Designing a minibinder against KhpA

The surface that this binder covered on KhpA, a bacterial RNA-binding protein, was mostly helical. It had a hydrophobic middle of leucine, isoleucine, alanine and aromatic side chains, with acidic residues and an exposed stretch of loop backbone along one edge.

The target sequence: MKELLHYIVEFLVDSPKEIQITEVKGEGTLILELAVKPDDIGKVIGREGQTVRAIRTILNAASGNTGKRVVLEILE

The starting design, a 74-residue minibinder that laid two helices across this surface: PSAEALDRDDDLEEARLVALIMMLASFAVPEVIRLLSSGDSRRAREEVRSLIDAVVTLIDVTLERFEERRRRRQ

Co-folded model of the target and the binder:
């Protein structure tokens, strides 16, 4: 999950070296905390949040085999 | 750095973008099959549409970012 998110975000941001992803495991849940350079936050969120919604949908589809719910949080 | 070296870098970035698109499709196809096999056809169709919309959105925005970067290098 972390690798998939990183690969997608690499194409969205101008500063890929500043991408940081932290996995936080909970009860039946995997939380992915994404930090990017502040100037890149809007590129990850997208107009009206369309990009971040699409990323969440893809992560949840890819997680279907794991039995865990994936939550993406973007740190500001 | 020659003109051929710069063209090669553009070719590699394009190849990585194509690989992303193919990877997104490879996740989507098995999930579409799984949803359509679930037996709840109205809910399954809604989920398939949501997944396809997400894939199309990511392809569109990554292509836009790729082309934006190419324009800056010209």
């Amino acid at each position: 999950m972390k690798e998939l998110l990183h690969y997608i975000v690499e194409f969205l941001v101008d500063s890929p070296k500043e991408i940081q992803i932290t996995e936080v495991k909970g009860e039946g849940t995997l939380i992915l905390e994404l930090a990017v350079k502040p100037d890149d936050i809007g590129k990850v969120i997208g107009r009206e949040g369309q990009t971040v919604r699409a990323i969440r949908t893809i992560l949840n589809a890819a997680s279907g085999n794991t039995g865990k719910r994936v939550v993406l949080e973007i740190l500001e | 750095p020659s003109a051929e070296a710069l063209d090669r870098d553009d070719d590699l970035e394009e190849a990585r973008l194509v690989a992303l698109i193919m990877m997104l499709a490879s996740f989507a196809v098995p999930e579409v099959i799984r949803l359509l096999s679930s037996g709840d056809s109205r809910r399954a169709r809604e989920e398939v549409r949501s997944l396809i919309d997400a894939v199309v959105t990511l392809i569109d925005v990554t292509l836009e970012r790729f082309e934006e970067r190419r324009r800056r290098r010209q």

All structures and effects here were computed, so each verdict came from a prediction of the interface and not from an assay. Each variant was made from the running best, initially the starting design, and compared with it. Replacements were always in the binder.

The first variant combined A54I and R65Y on the second helix. Binder A54 had sat against the target's A54, T57 and I58, while R65 had hydrogen-bonded to the backbone of target L12 and formed a salt bridge with target D14. When the pair was introduced, the predicted complex was far weaker. No reliable pose emerged. Crowding at 54 or the loss of charge at 65 could have been responsible.

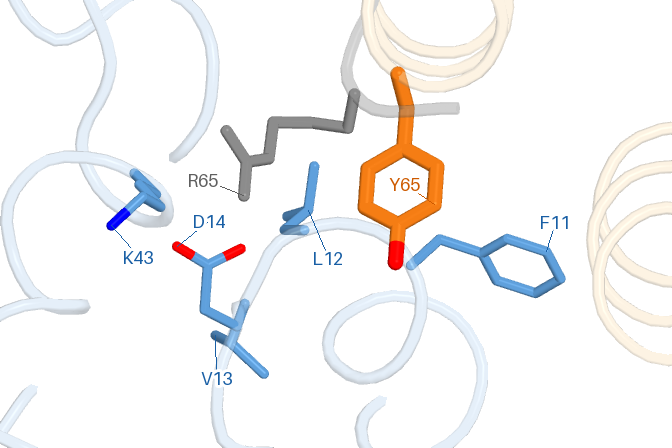
R65Y laid onto the earlier design's pose, with the old side chain in gray, the new one in orange and target residues including L12, D14 and K43 in blue. Dashes in these pictures mark polar contacts in a single prediction; the description keeps to bonds found in a majority of the models.

Next came A54W with V61H, which replaced the same alanine and a second-helix valine that had rested on target L12. This was likely a large setback. The binder could not be placed with confidence. Tryptophan may have been too big for an alanine's space, though its effect was not isolated.

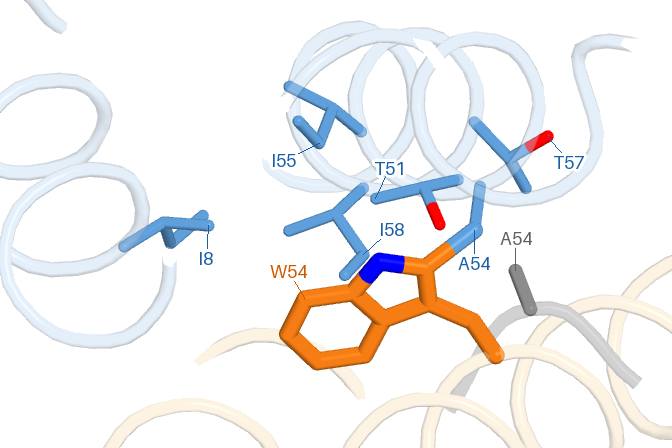
A54W with target A54, T57 and I58.

R16I and L51K changed both helices. On the first, R16 had formed a salt bridge with target E10, made a backbone hydrogen bond to target Y7 and leaned on target F11. On the second, L51 had only grazed target T57, I58 and A61. Basically, the pair pushed predicted binding far downward. The pose was uncertain, but R16 had more contacts to lose.

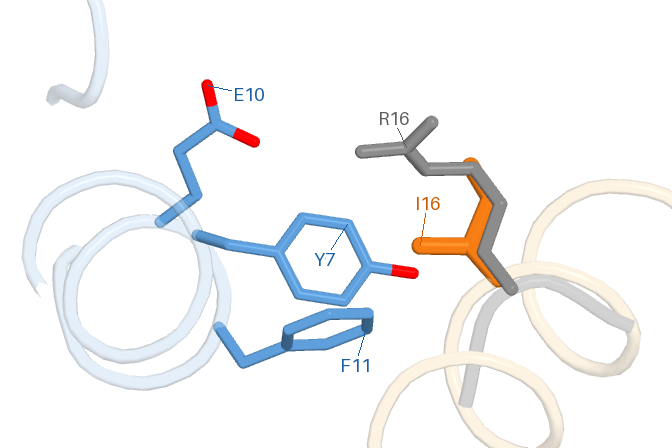
R16I with target Y7, E10 and F11.

Another variant joined L24D to R69I. L24, on the first helix, had touched target I58, and R69, on the second, had hydrogen-bonded to the backbone of target F11 and V13. With both introduced, the modelled complex was much weaker. It had no dependable pose. Burying an aspartate is generally costly, and an isoleucine side chain cannot donate hydrogen bonds, so either could have hurt.

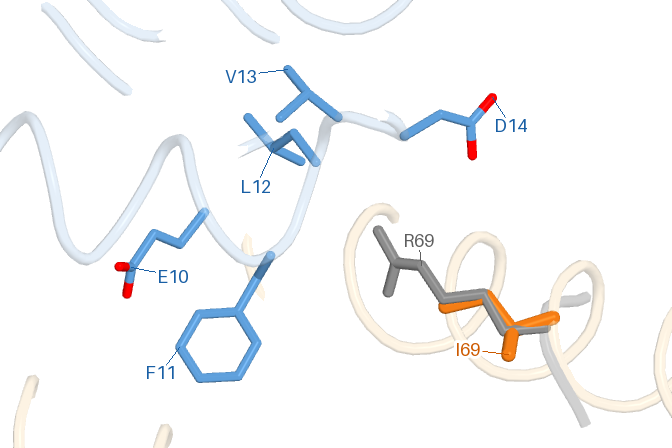
R69I with target F11, V13 and their neighbours.

R16W alone replaced the arginine that had paired with target E10. It was likely a setback. The tryptophan kept the backbone hydrogen bond to target Y7 and packed against that residue, but lost the salt bridge and the contact with target F11. Aromatic packing apparently did not repay those losses.

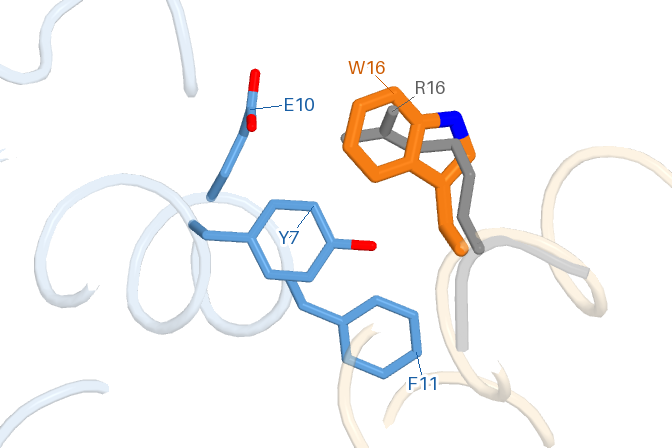
R16W with target Y7, E10 and F11.

R69I was then tried by itself, removing the side chain that had reached the backbone of target F11 and V13. It pushed computed binding sharply downward. Again there was no trustworthy pose. This replacement was damaging even without L24D, which suggested that the edge of the target's loop needed a hydrogen-bond donor or a positive charge.

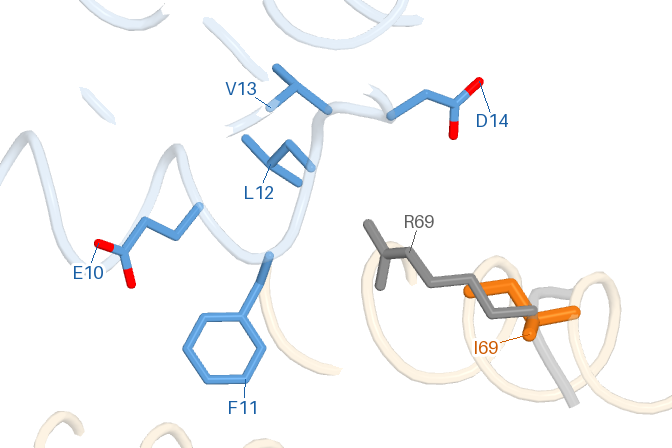
R69I with the target stretch from E10 to D14.

E31D and V61R shortened a first-helix glutamate that had brushed target A61 and replaced the valine on target L12. When they were introduced, the predicted complex was weaker. D31 settled against target A61 and binder R16 gained packing on target Y7, but R61 only skimmed target L12 and T51. Losing the valine's hydrophobic contact was a plausible cause, though E31D could have contributed.

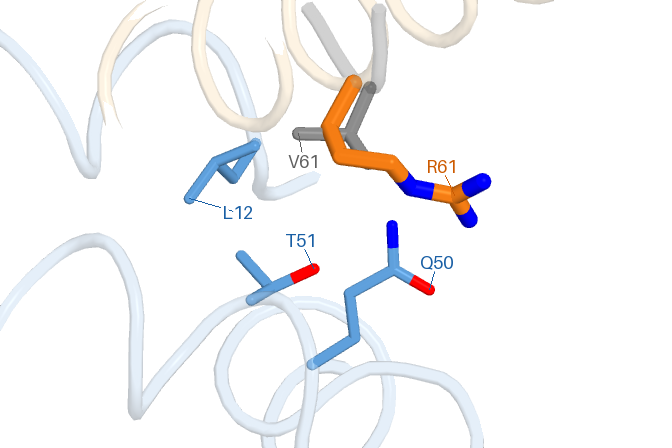
V61R with target L12, Q50 and T51.

R16I and L24D together replaced the binder's partners for target E10 and I58. The combination was likely a major setback. No pose was firm enough to show contacts. Chemically, it removed a charge from the polar rim and put one into the hydrophobic middle, and either may have been costly.

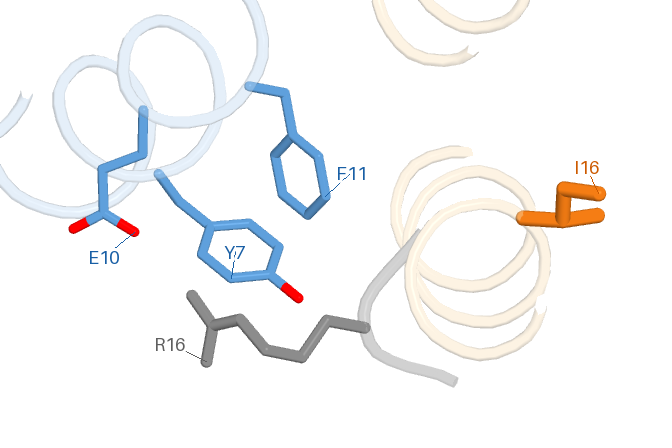
R16I laid onto the earlier design's pose, with target Y7, E10 and F11.

L51D put an acid in place of the leucine that had lightly touched target T57, I58 and A61. Basically, it moved predicted binding nowhere, and it was not kept. D51 just reached target T57, and binder L20 gained a contact with target I8. Position 51 seemed too peripheral to matter much.

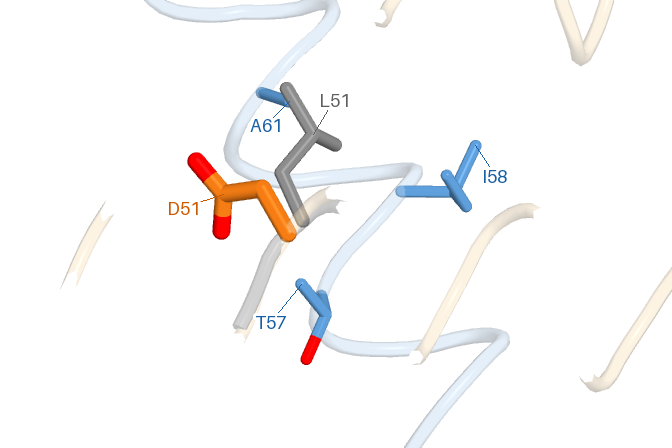
L51D with target T57, I58 and A61.

V61H on its own exchanged the valine against target L12 for a polar ring. With it, the modelled complex was weaker. The histidine packed against target T51 and hydrogen-bonded to it, while binder T62 took up contact with target L12. The new hydrogen bond was apparently worth less than the valine's fit.

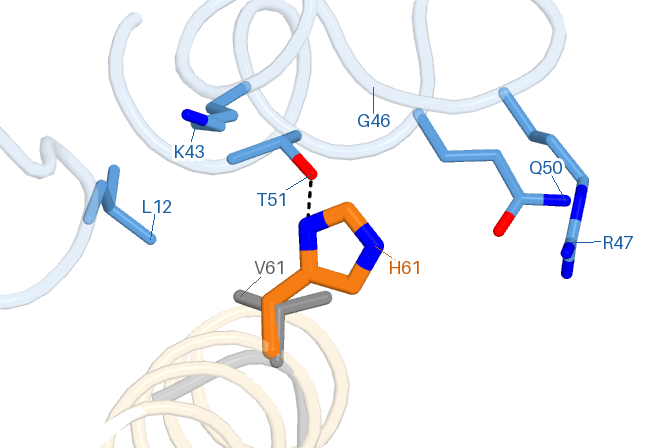
V61H with target L12, Q50 and T51.

M23L came with R69K. M23, on the first helix, had lain against target L4 and Y7, and R69 had bonded to the backbone of target F11 and V13. The pair was likely an improvement, and it became the running best, with both replacements carried forward. L23 kept the methionine's partners, and K69 kept the bond to target V13 only. The contacts did not explain the gain, and neither replacement could take sole credit. Unlike isoleucine, though, lysine preserved a charged donor at 69.

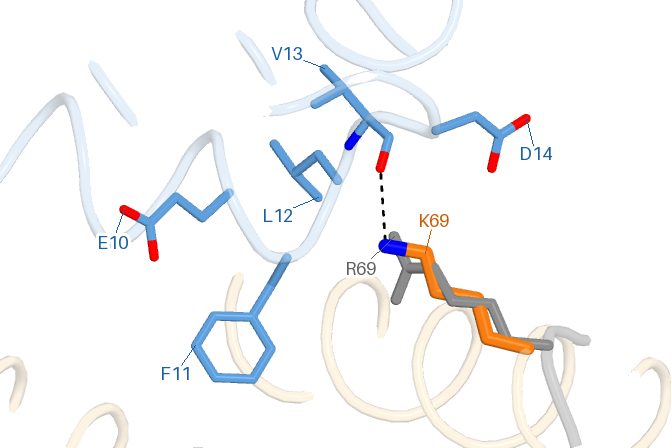
R69K with target F11, V13 and D14.

T57V swapped a hydroxyl for a methyl on a second-helix residue that had touched target Q50 and A54. It left expected binding about where it was and was not adopted. The valine met the same two residues, so the hydroxyl probably added little.

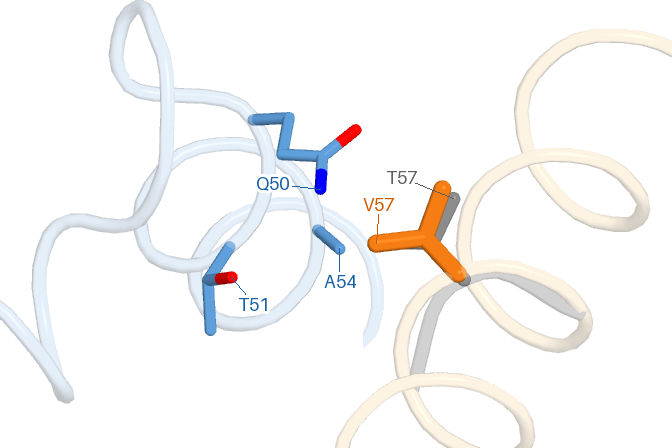
T57V with target Q50, T51 and A54.

R72Y, near the end of the second helix, replaced an arginine that had formed a salt bridge with target D14. When it was introduced, the predicted complex was weaker. The tyrosine found no lasting contact with the target, which suggested that even this outlying charge pair was useful.

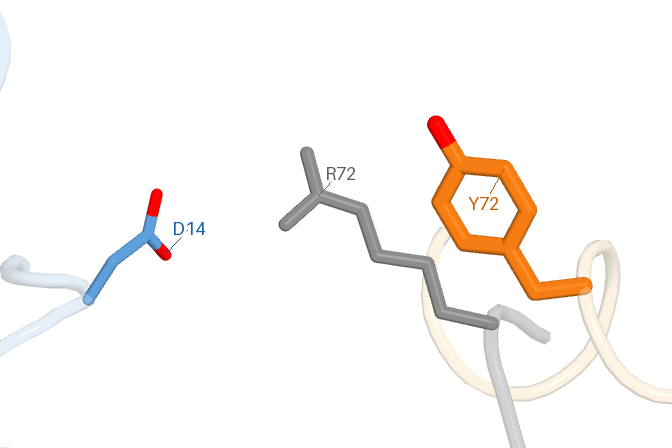
R72Y with target D14.

L20F enlarged a first-helix leucine that had nestled against target Y7 and F11. It was likely a setback. F20 kept both partners, reached target I8 and made a backbone hydrogen bond to target Y7, but binder L58 lost contact with target I55. The bigger ring may have gained its contacts at the expense of the other helix.

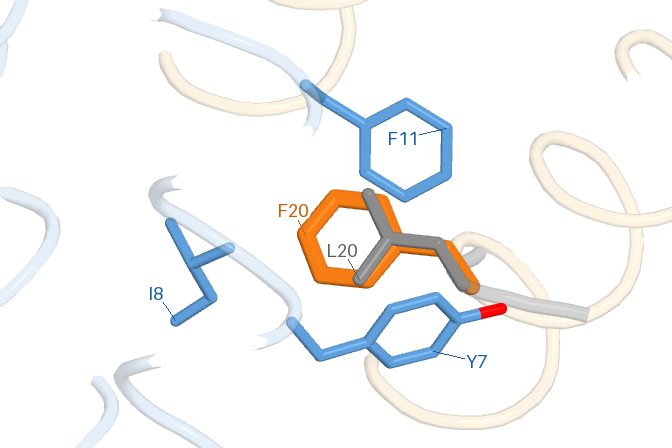
L20F with target Y7, I8 and F11.

V61Q put a flexible amide where valine had met target L12. Basically, it pushed predicted binding downward. The glutamine made only glancing contact with target L12, Q50 and T51, although binder T62 again picked up target L12. Like arginine and histidine, it was larger and more polar than valine, pointing to a preference for a compact hydrophobic residue here.

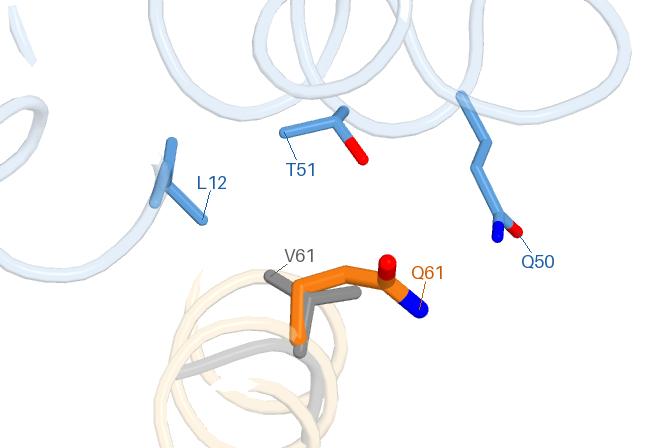
V61Q with target L12, Q50 and T51.

R16V and L23M removed the arginine paired with target E10 and restored methionine where leucine had touched target L4 and Y7. With these introduced, the computed complex was far weaker. M23 kept the same contacts, but V16 held only target F11, which binder L17 no longer touched. The lost polar bonds at 16 were the likelier cause, although the reversion may have added to the damage.

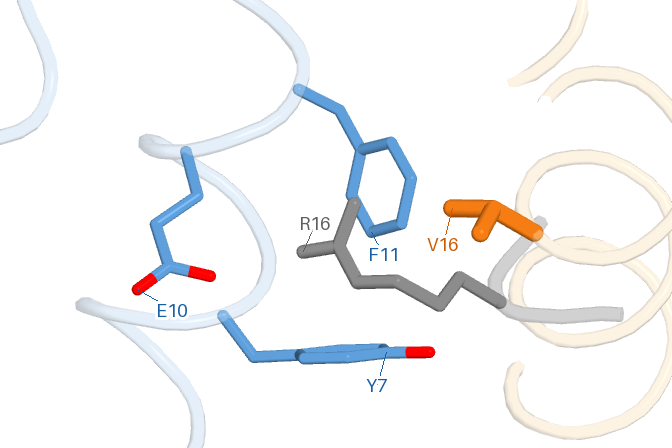
R16V with target Y7, E10 and F11.

L20K placed a positive charge where leucine had lain against target Y7 and F11. It was likely a large setback. The lysine still touched both and made a backbone hydrogen bond to target Y7, but binder R16 lost its salt bridge to target E10. A second positive charge one helical turn away may have disturbed the arginine, besides being costly to bury.

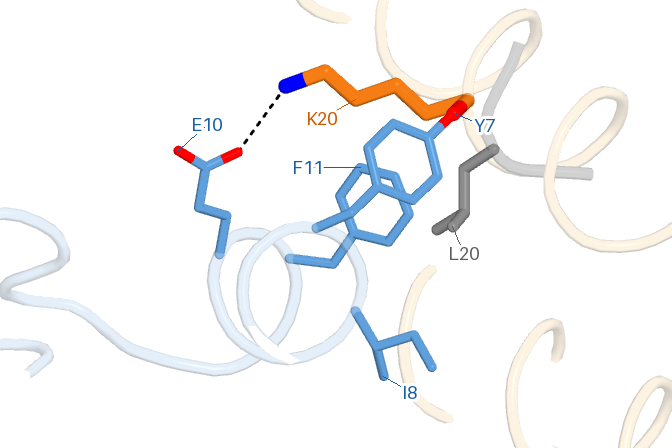
L20K with target Y7, E10 and F11.

L24I was paired with E31D. In the running best, L24 had touched target I8 and I58, and E31 had rested on target A61. The pair pushed modelled binding downward. D31 retained its contact, while I24 kept target I58 but lost target I8. Isoleucine's different branching may have fitted less well, but E31D was never tested alone, so the blame stayed uncertain.

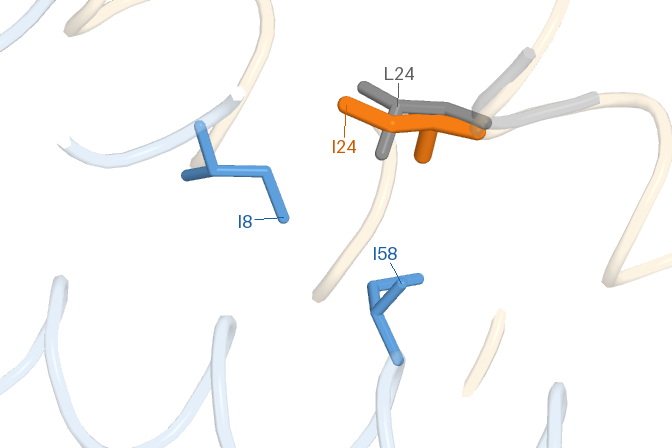
L24I with target I8 and I58.

F27I replaced a first-helix aromatic ring that had sat against target L4 and A62. When it was introduced, the predicted complex was far tighter, and this variant became the running best. The isoleucine kept both contacts and added target A61. A smaller, branched side chain probably fitted more closely against the shallow surface formed by those alanines.

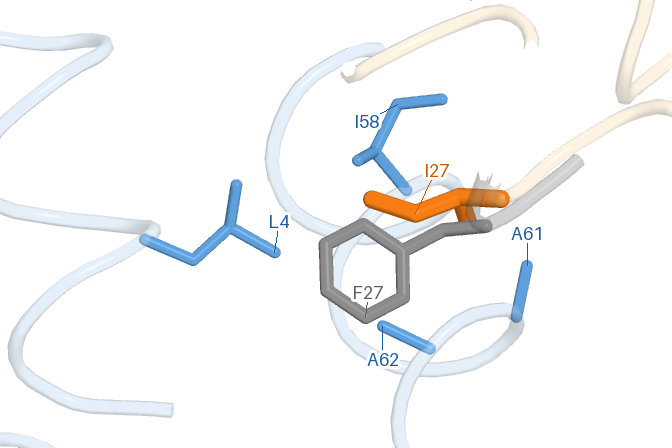
F27I with target L4, A61 and A62.

The best design overall carried M23L, F27I and R69K. It was predicted to bind far better than the starting design, and its interface was modelled with confidence.

The final sequence: PSAEALDRDDDLEEARLVALIMLLASIAVPEVIRLLSSGDSRRAREEVRSLIDAVVTLIDVTLERFEEKRRRRQ

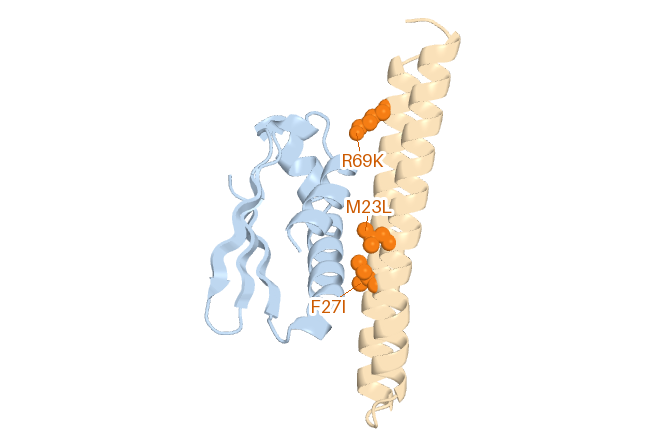
The whole final complex, with the target in pale blue, the binder in pale orange and the side chains that differ from the start as orange spheres.

The predictions favored a binder that covered KhpA's hydrophobic middle with modestly sized aliphatic side chains. On the first helix, L17, L20, L23, L24 and I27 lay over target L4, Y7, F11, I58, A61 and A62, with isoleucine at 27 giving the clearest single gain. On the second, A54, L58 and V61 continued the patch. Binder positions 51 and 57 each tolerated a change in polarity.

At the rim, the predictions favored positive side chains that could donate hydrogen bonds: R16 for target E10, R65 and R72 for target D14, and lysine or arginine at 69 for the target's loop backbone. They disfavored hydrophobic or aromatic replacements at 16, 69 and 72, a ring or a positive charge at 20, and larger polar residues at 61. Bulk at 54, aspartate at 24 and tyrosine at 65 also looked worth avoiding, though that evidence came only from paired replacements.